Interviewer: The target is a salivary secreted peptide from Noctuidae: MRTSSIAILLCLIGAACSQSHDLVIGQAQYGDVIVYKADEVRYGFPFIVRQSILEYPEQGQKNYAYIKAIYIKDNDRDGTGGYPSISAGGVGQRFVKIKLKSQRGSGLNFTVTIYGRYV

The starting nanobody, numbered sequentially, is: QVQLQESGGGLVQPGGSLRLSCAASGLISDDYGMSWYRQAPGKERELVATTASLDDDIQYADSVKGRFTISRDNAKNTVSLQMNSLKPEDTAVYYCNLYFYYYKKLYDYWGQGTQVTVSS

Designer: All structures and binding effects here are computed predictions, not measurements.

Interviewer: What does the binder mutant G33V+D57Y do? G33 grazes the target's F45, while D57 touches V49, hydrogen-bonds to its backbone and forms a salt bridge with the target's R104.

Designer: Predicted affinity decreases, so the start remains the parent sequence. V33 lies against the target's F45 and I48, and Y57 against I48 and V49. Position 57 loses its polar bonds, and framework L47 leaves the target's F47. The added bulk may disturb the fit.

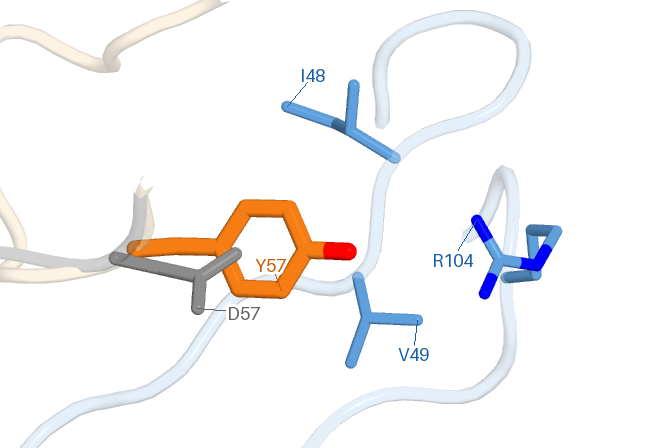
D57Y beside target I48, V49 and R104, with the old side chain gray, the new one orange and target residues blue. In every panel, a dashed line is a polar contact in that particular model; only those that persist from model to model count as bonds in the text.

Interviewer: And G33S+D57E+K104R? The binder's K104 only brushes the target's Y43.

Designer: Predicted binding is stronger, and this becomes the parent sequence. S33 rests on the target's F45, and E57 on I48 and V49, without the old salt bridge. The binder's Y37 reaches F47 and Q59 hydrogen-bonds to the target's R104, while the new arginine still only brushes Y43. Modestly larger side chains may fill the interface better, but no mutation is isolated.

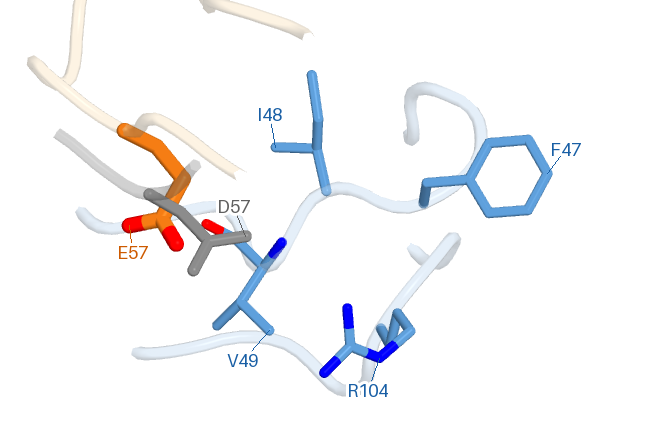
D57E with target F47, I48, V49 and R104.

Interviewer: What about D31E+Y99T+R104K, which also restores that lysine? D31 pairs with the target's R50, and Y99 covers F45 and P46.

Designer: It ranks far lower. E31 keeps its salt bridge and adds the target's R42, Y43 and F45. But T99 loses P46, K104 has no steady contact, and the binder's D55 loses bonds to R42 and Q51. Those losses probably outweigh the gains.

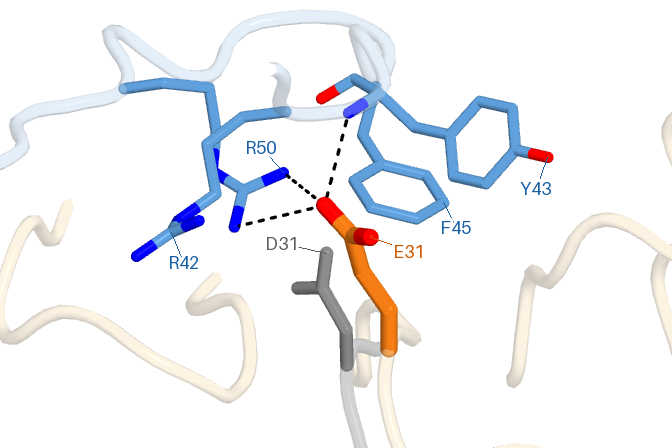
D31E with target R42, Y43, F45 and R50.

Interviewer: In L54Y+E57D+Y101D, L54 skims the target's R42, E57 touches I48 and V49, and Y101 leans on Y43. What happens?

Designer: Predicted affinity decreases, and the nanobody docks differently. Y54 meets the target's Q51, D57 pairs with the target's R104, and D101 bonds to R50 and the Q51 backbone. The new charge pairs apparently cannot make up for the original arrangement.

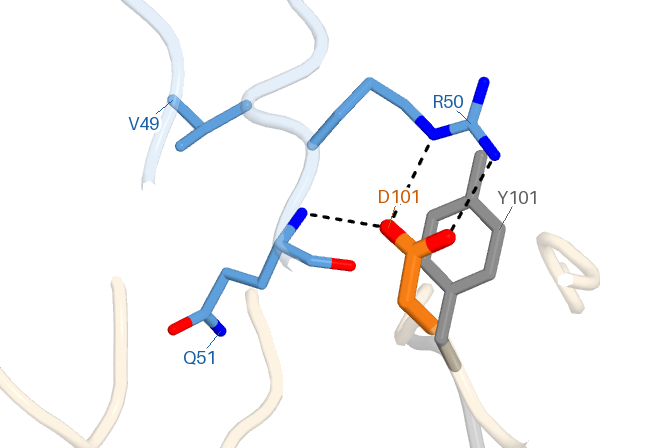
Y101D with target V49, R50 and Q51.

Interviewer: Consider T50M+D55E+Y101Q. T50 touches the target's I48 and Y101 its Y43. D55 bridges R42 and R50 and hydrogen-bonds to the Q51 backbone.

Designer: Predicted binding is much weaker, with no reliable placement and therefore no contacts to interpret. Methionine may crowd I48, or glutamine may be a poor substitute for an aromatic ring.

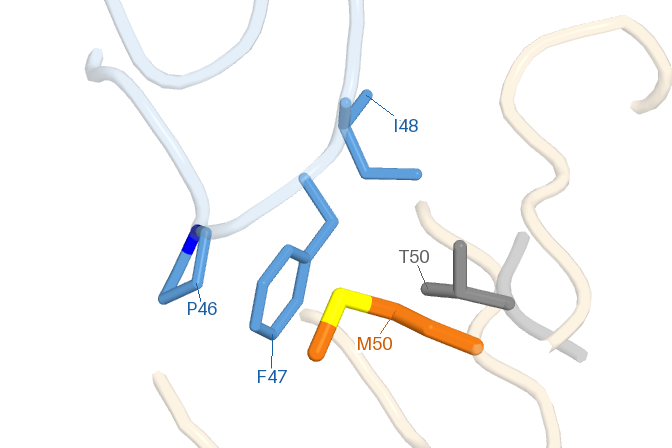
T50M with target P46, F47 and I48.

Interviewer: How does Y32L+T51I+Y101S fare? Y32 and T51 lie at the fringes of the target's F45 and I48, and Y101 meets Y43.

Designer: It ranks far lower, and its docking is uncertain. Serine removes the ring beside Y43, though the other mutations could also reshape the binder's loops.

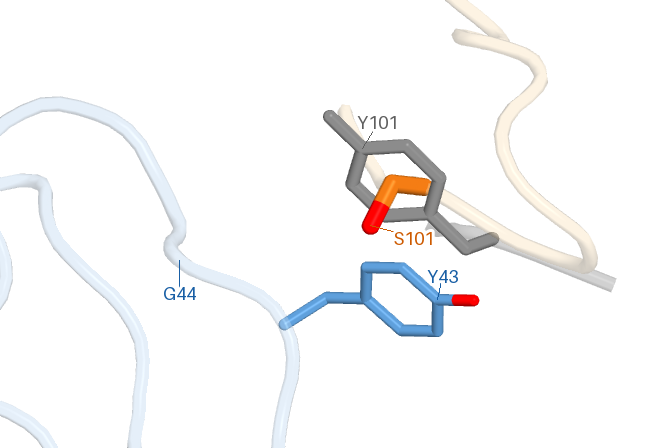
Y101S with target Y43 and G44.

Interviewer: What of A52L+D55A+Y99F? A52 sits against the target's F45 and I48, D55 holds R42 and R50, and Y99 covers F45 and P46.

Designer: This is predicted to destabilize the complex greatly. F99 keeps both partners, and L52 adds the target's R50. However, A55 loses both salt bridges and D31 loses its own, while E57 picks up R50. The disrupted charge network is a likely cause.

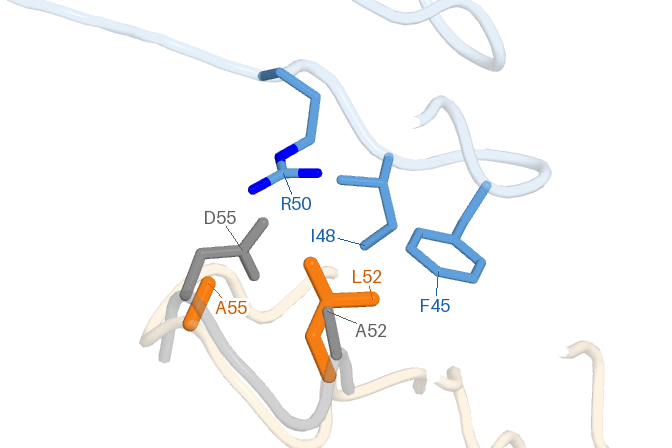
A52L and D55A with target F45, I48 and R50.

Interviewer: And S33K+L54V+D55F? S33 touches the target's F45, L54 grazes R42, and D55 pairs with R42 and R50.

Designer: Predicted affinity decreases sharply, and no dependable pose emerges. Removing an acid and adding a lysine probably suits this arginine-rich surface poorly.

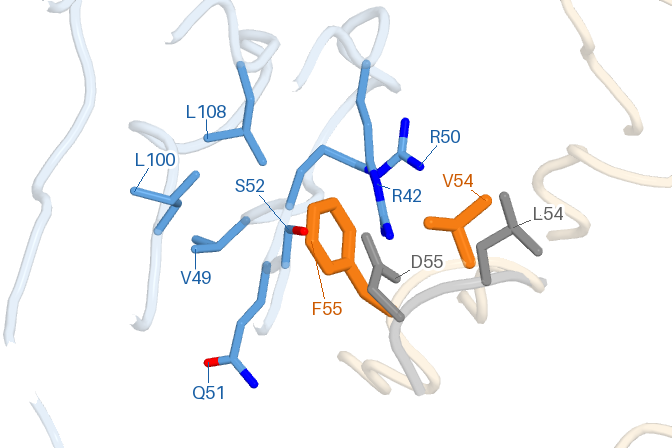
D55F and L54V with target R42, V49, R50, Q51, S52, L100 and L108.

Interviewer: D31K+Y99W changes a partner of the target's R50 and the ring over F45 and P46. What follows?

Designer: Much weaker predicted binding, with the placement unresolved. Lysine could repel R50, and tryptophan may be too large.

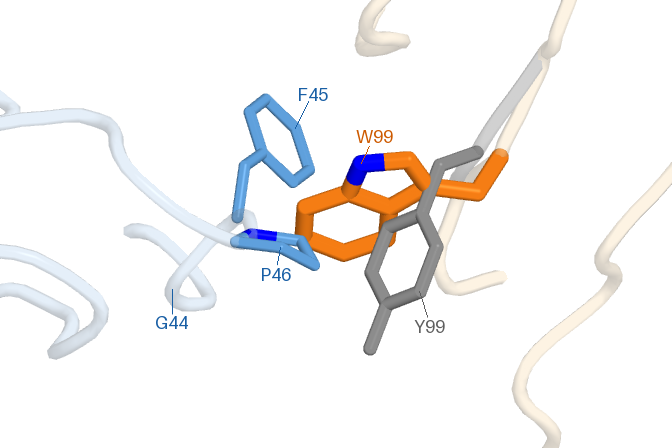
Y99W with target G44, F45 and P46.

Interviewer: What about S33R+D55N, at the serine against the target's F45 and the acid bridging R42 and R50?

Designer: It ranks far lower and has no trustworthy pose. Asparagine keeps aspartate's shape but not its charge, while arginine brings bulk and positive charge to a hydrophobic contact. Either could be responsible.

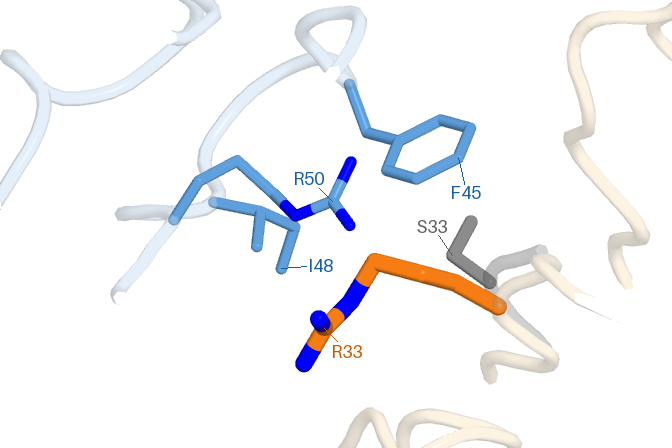
S33R with target F45, I48 and R50.

Interviewer: And S33D+E57V, where S33 meets the target's F45 and E57 lies along I48 and V49?

Designer: Predicted affinity decreases steeply, leaving the docking unclear. Net charge is unchanged, so location may matter: burying an acid against F45 could be costly, as could shortening residue 57.

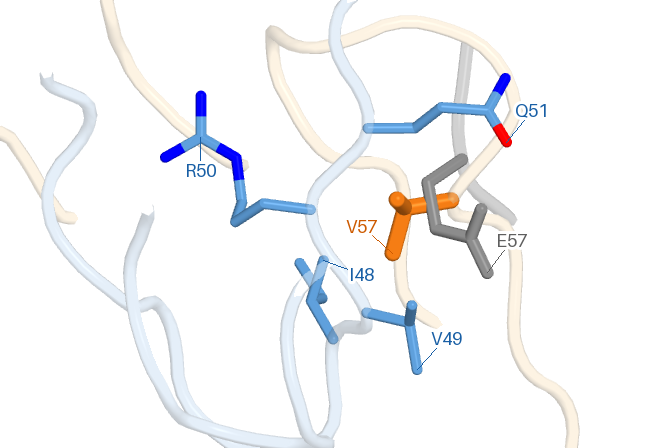
E57V with target I48, V49, R50 and Q51.

Interviewer: D31N+Y101R alters the contacts with the target's R50 and Y43. How does it compare?

Designer: Predicted binding is far weaker, without a credible pose. Both mutations make the binder more positive, plausibly a liability near the target's arginines.

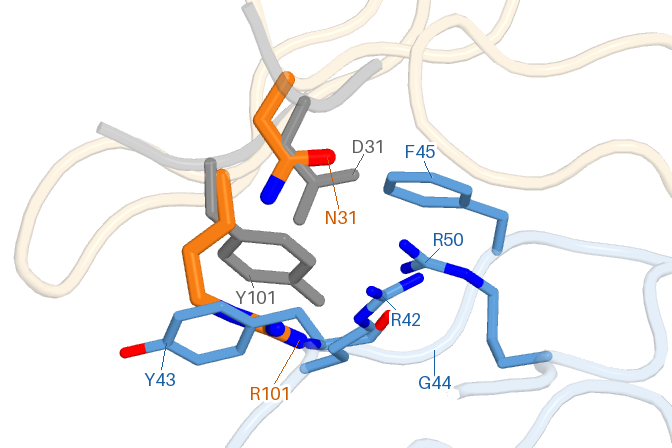
Y101R and D31N with target R42, Y43, G44, F45 and R50.

Interviewer: Take L54I+Y99G. L54 skims the target's R42, and Y99 covers F45 and P46.

Designer: It is predicted to destabilize the complex severely. I54 stays peripheral, and G99 hardly reaches F45. The binder's Y101 and L106 move onto F45 and P46, but seemingly cannot replace the missing ring.

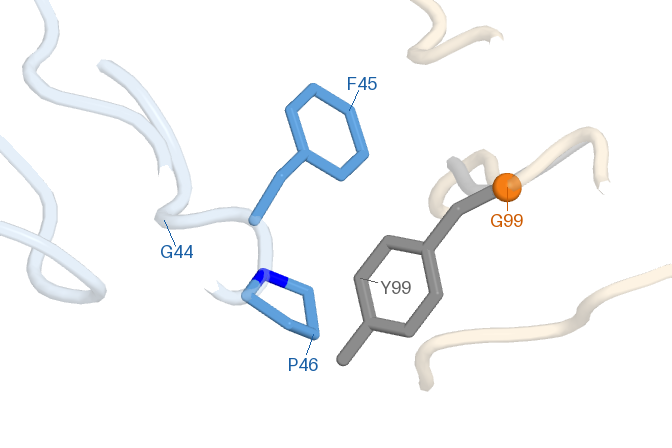
Y99G with target G44, F45 and P46.

Interviewer: What does T50K+D55S+Y101F do? The old residues touch the target's I48, the R42 and R50 pair, and Y43, respectively.

Designer: It ranks far lower, with no settled placement. Phenylalanine keeps a ring, so I suspect the lost acid or the lysine beside hydrophobic I48.

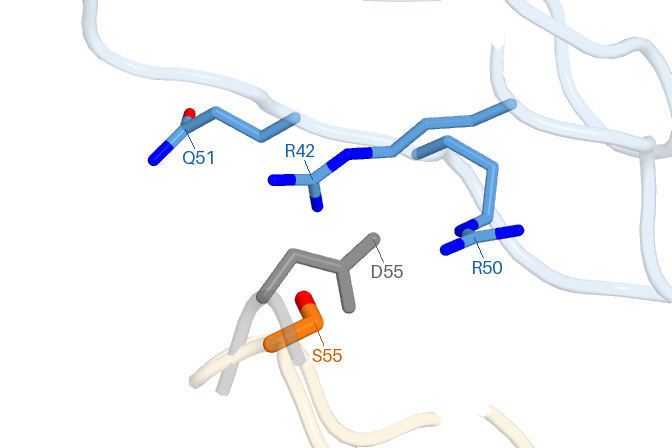
D55S with target R42, R50 and Q51.

Interviewer: And L54I+D55E? L54 grazes the target's R42, while D55 bonds to R42, R50 and the Q51 backbone.

Designer: Predicted affinity increases, making this the new parent sequence. E55 keeps all those bonds and also rests against the target's Q51, while I54 only brushes the arginines. The longer acid may fit better, although it is not tested alone. This also suggests that the earlier mutants containing L54I or D55E suffered from their other mutations.

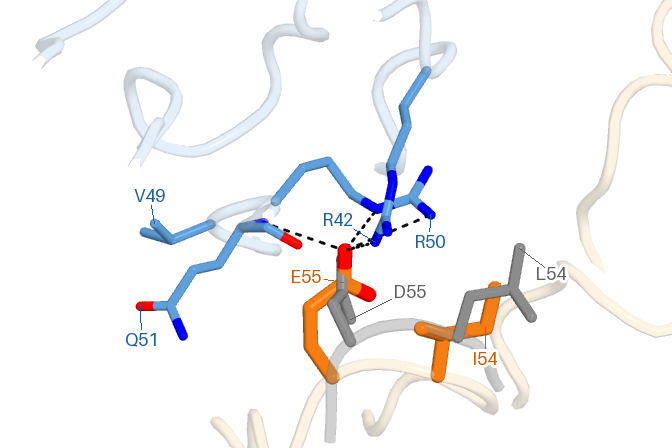
D55E and L54I with target R42, V49, R50 and Q51.

Interviewer: What about T50D+Y99W? T50 now lightly touches the target's P46, F47 and I48, and Y99 still covers F45 and P46.

Designer: Predicted binding is much weaker, and the pose is unreliable. A charge in this hydrophobic patch or an oversized ring could explain it.

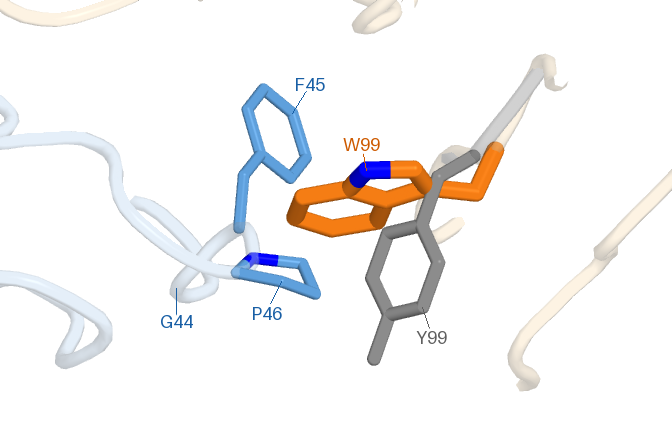
Y99W with target G44, F45 and P46.

Interviewer: S33G+E55D restores two starting residues, where S33 touches the target's F45 and E55 holds R42, R50 and Q51. What happens?

Designer: It ranks lower. D55 makes the same contacts as glutamate, but G33 only grazes F45, and the binder's L47, A52 and E57 lose contacts with F47 or I48. Looser hydrophobic packing may be the cause, though the two mutations cannot be separated.

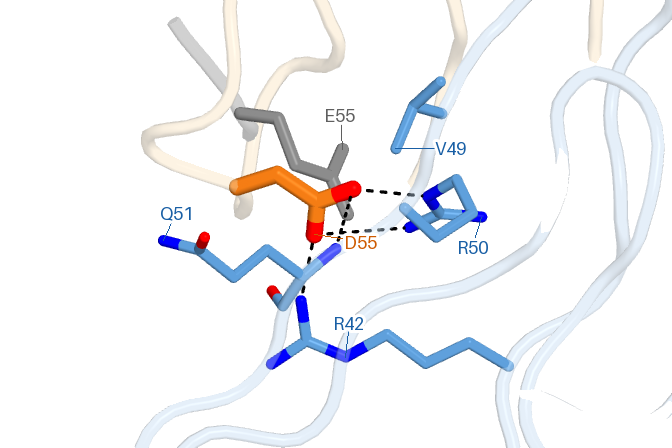
E55D with target R42, V49, R50 and Q51.

Interviewer: And D31W+T50W+A52H? D31 touches the target's F45 and pairs with R50, T50 borders P46 through I48, and A52 meets I48.

Designer: This is predicted to destabilize the complex greatly, with no convincing pose. Three bulky rings probably crowd the target's loop, and an acid is lost too.

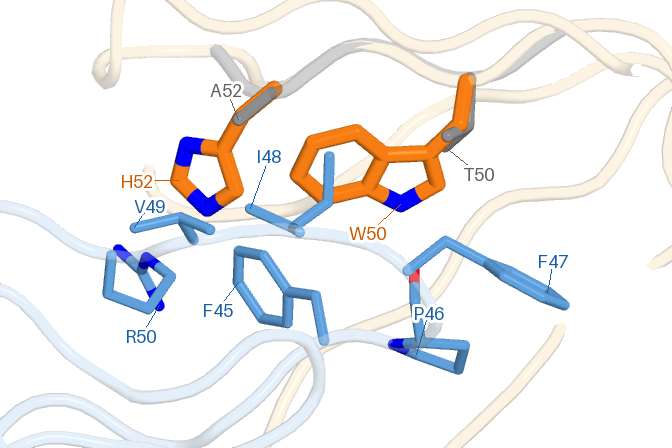
T50W and A52H with target F45, P46, F47, I48, V49 and R50.

Interviewer: How about S33P+I54R+Y99K? S33 and Y99 share the target's F45, Y99 also covers P46, and I54 brushes R42 and R50.

Designer: Predicted affinity decreases sharply, and the docking is indeterminate. Proline may distort the binder's loop, arginine may repel the target's arginines, and lysine removes the ring.

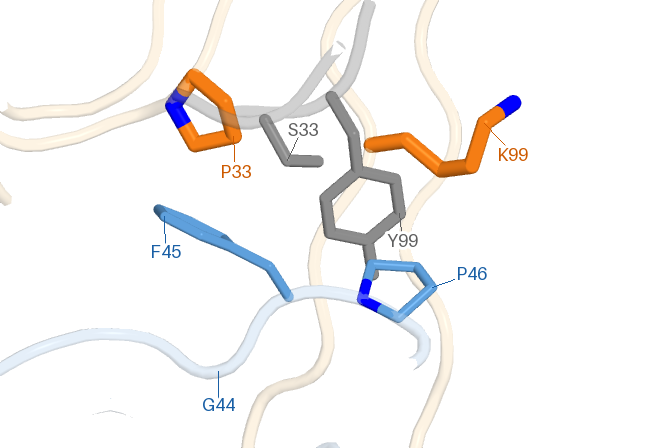
Y99K and S33P with target G44, F45 and P46.

Interviewer: Which design ranks highest overall?

Designer: The one carrying G33S+L54I+D55E+D57E+K104R. Its predicted binding is far stronger than the start's, with moderate confidence in the interface. Its sequence is: QVQLQESGGGLVQPGGSLRLSCAASGLISDDYSMSWYRQAPGKERELVATTASIEDEIQYADSVKGRFTISRDNAKNTVSLQMNSLKPEDTAVYYCNLYFYYYRKLYDYWGQGTQVTVSS

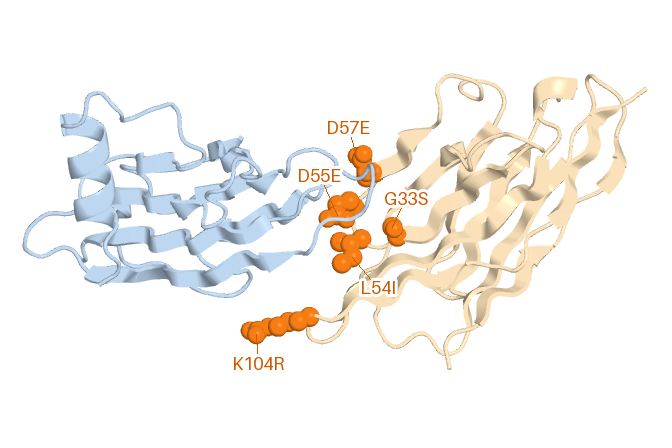
The final complex, with the target pale blue, the binder pale orange and side chains that differ from the start as orange spheres.

Interviewer: What does this target want from a binder?

Designer: The predictions favor a snug fit around its hydrophobic loop, F45 through V49, with acids facing the nearby arginines. The binder's E55 pairs with the target's R42 and R50, and D31 with R50. E57 lies along I48 and V49 and, in the final model, pairs with the target's R104, which Q59 also hydrogen-bonds.

Against the loop, they favor tyrosines at binder positions 99, over F45 and P46, and 101, beside Y43. Framework L47 covers F47, and small, uncharged side chains suit 33, 50 and 52. They disfavor bulk or charge at those three positions, losing the acid at 31 or 55, replacing either tyrosine, and adding positive charge. Because the mutations come in groups, each single-position preference remains an inference.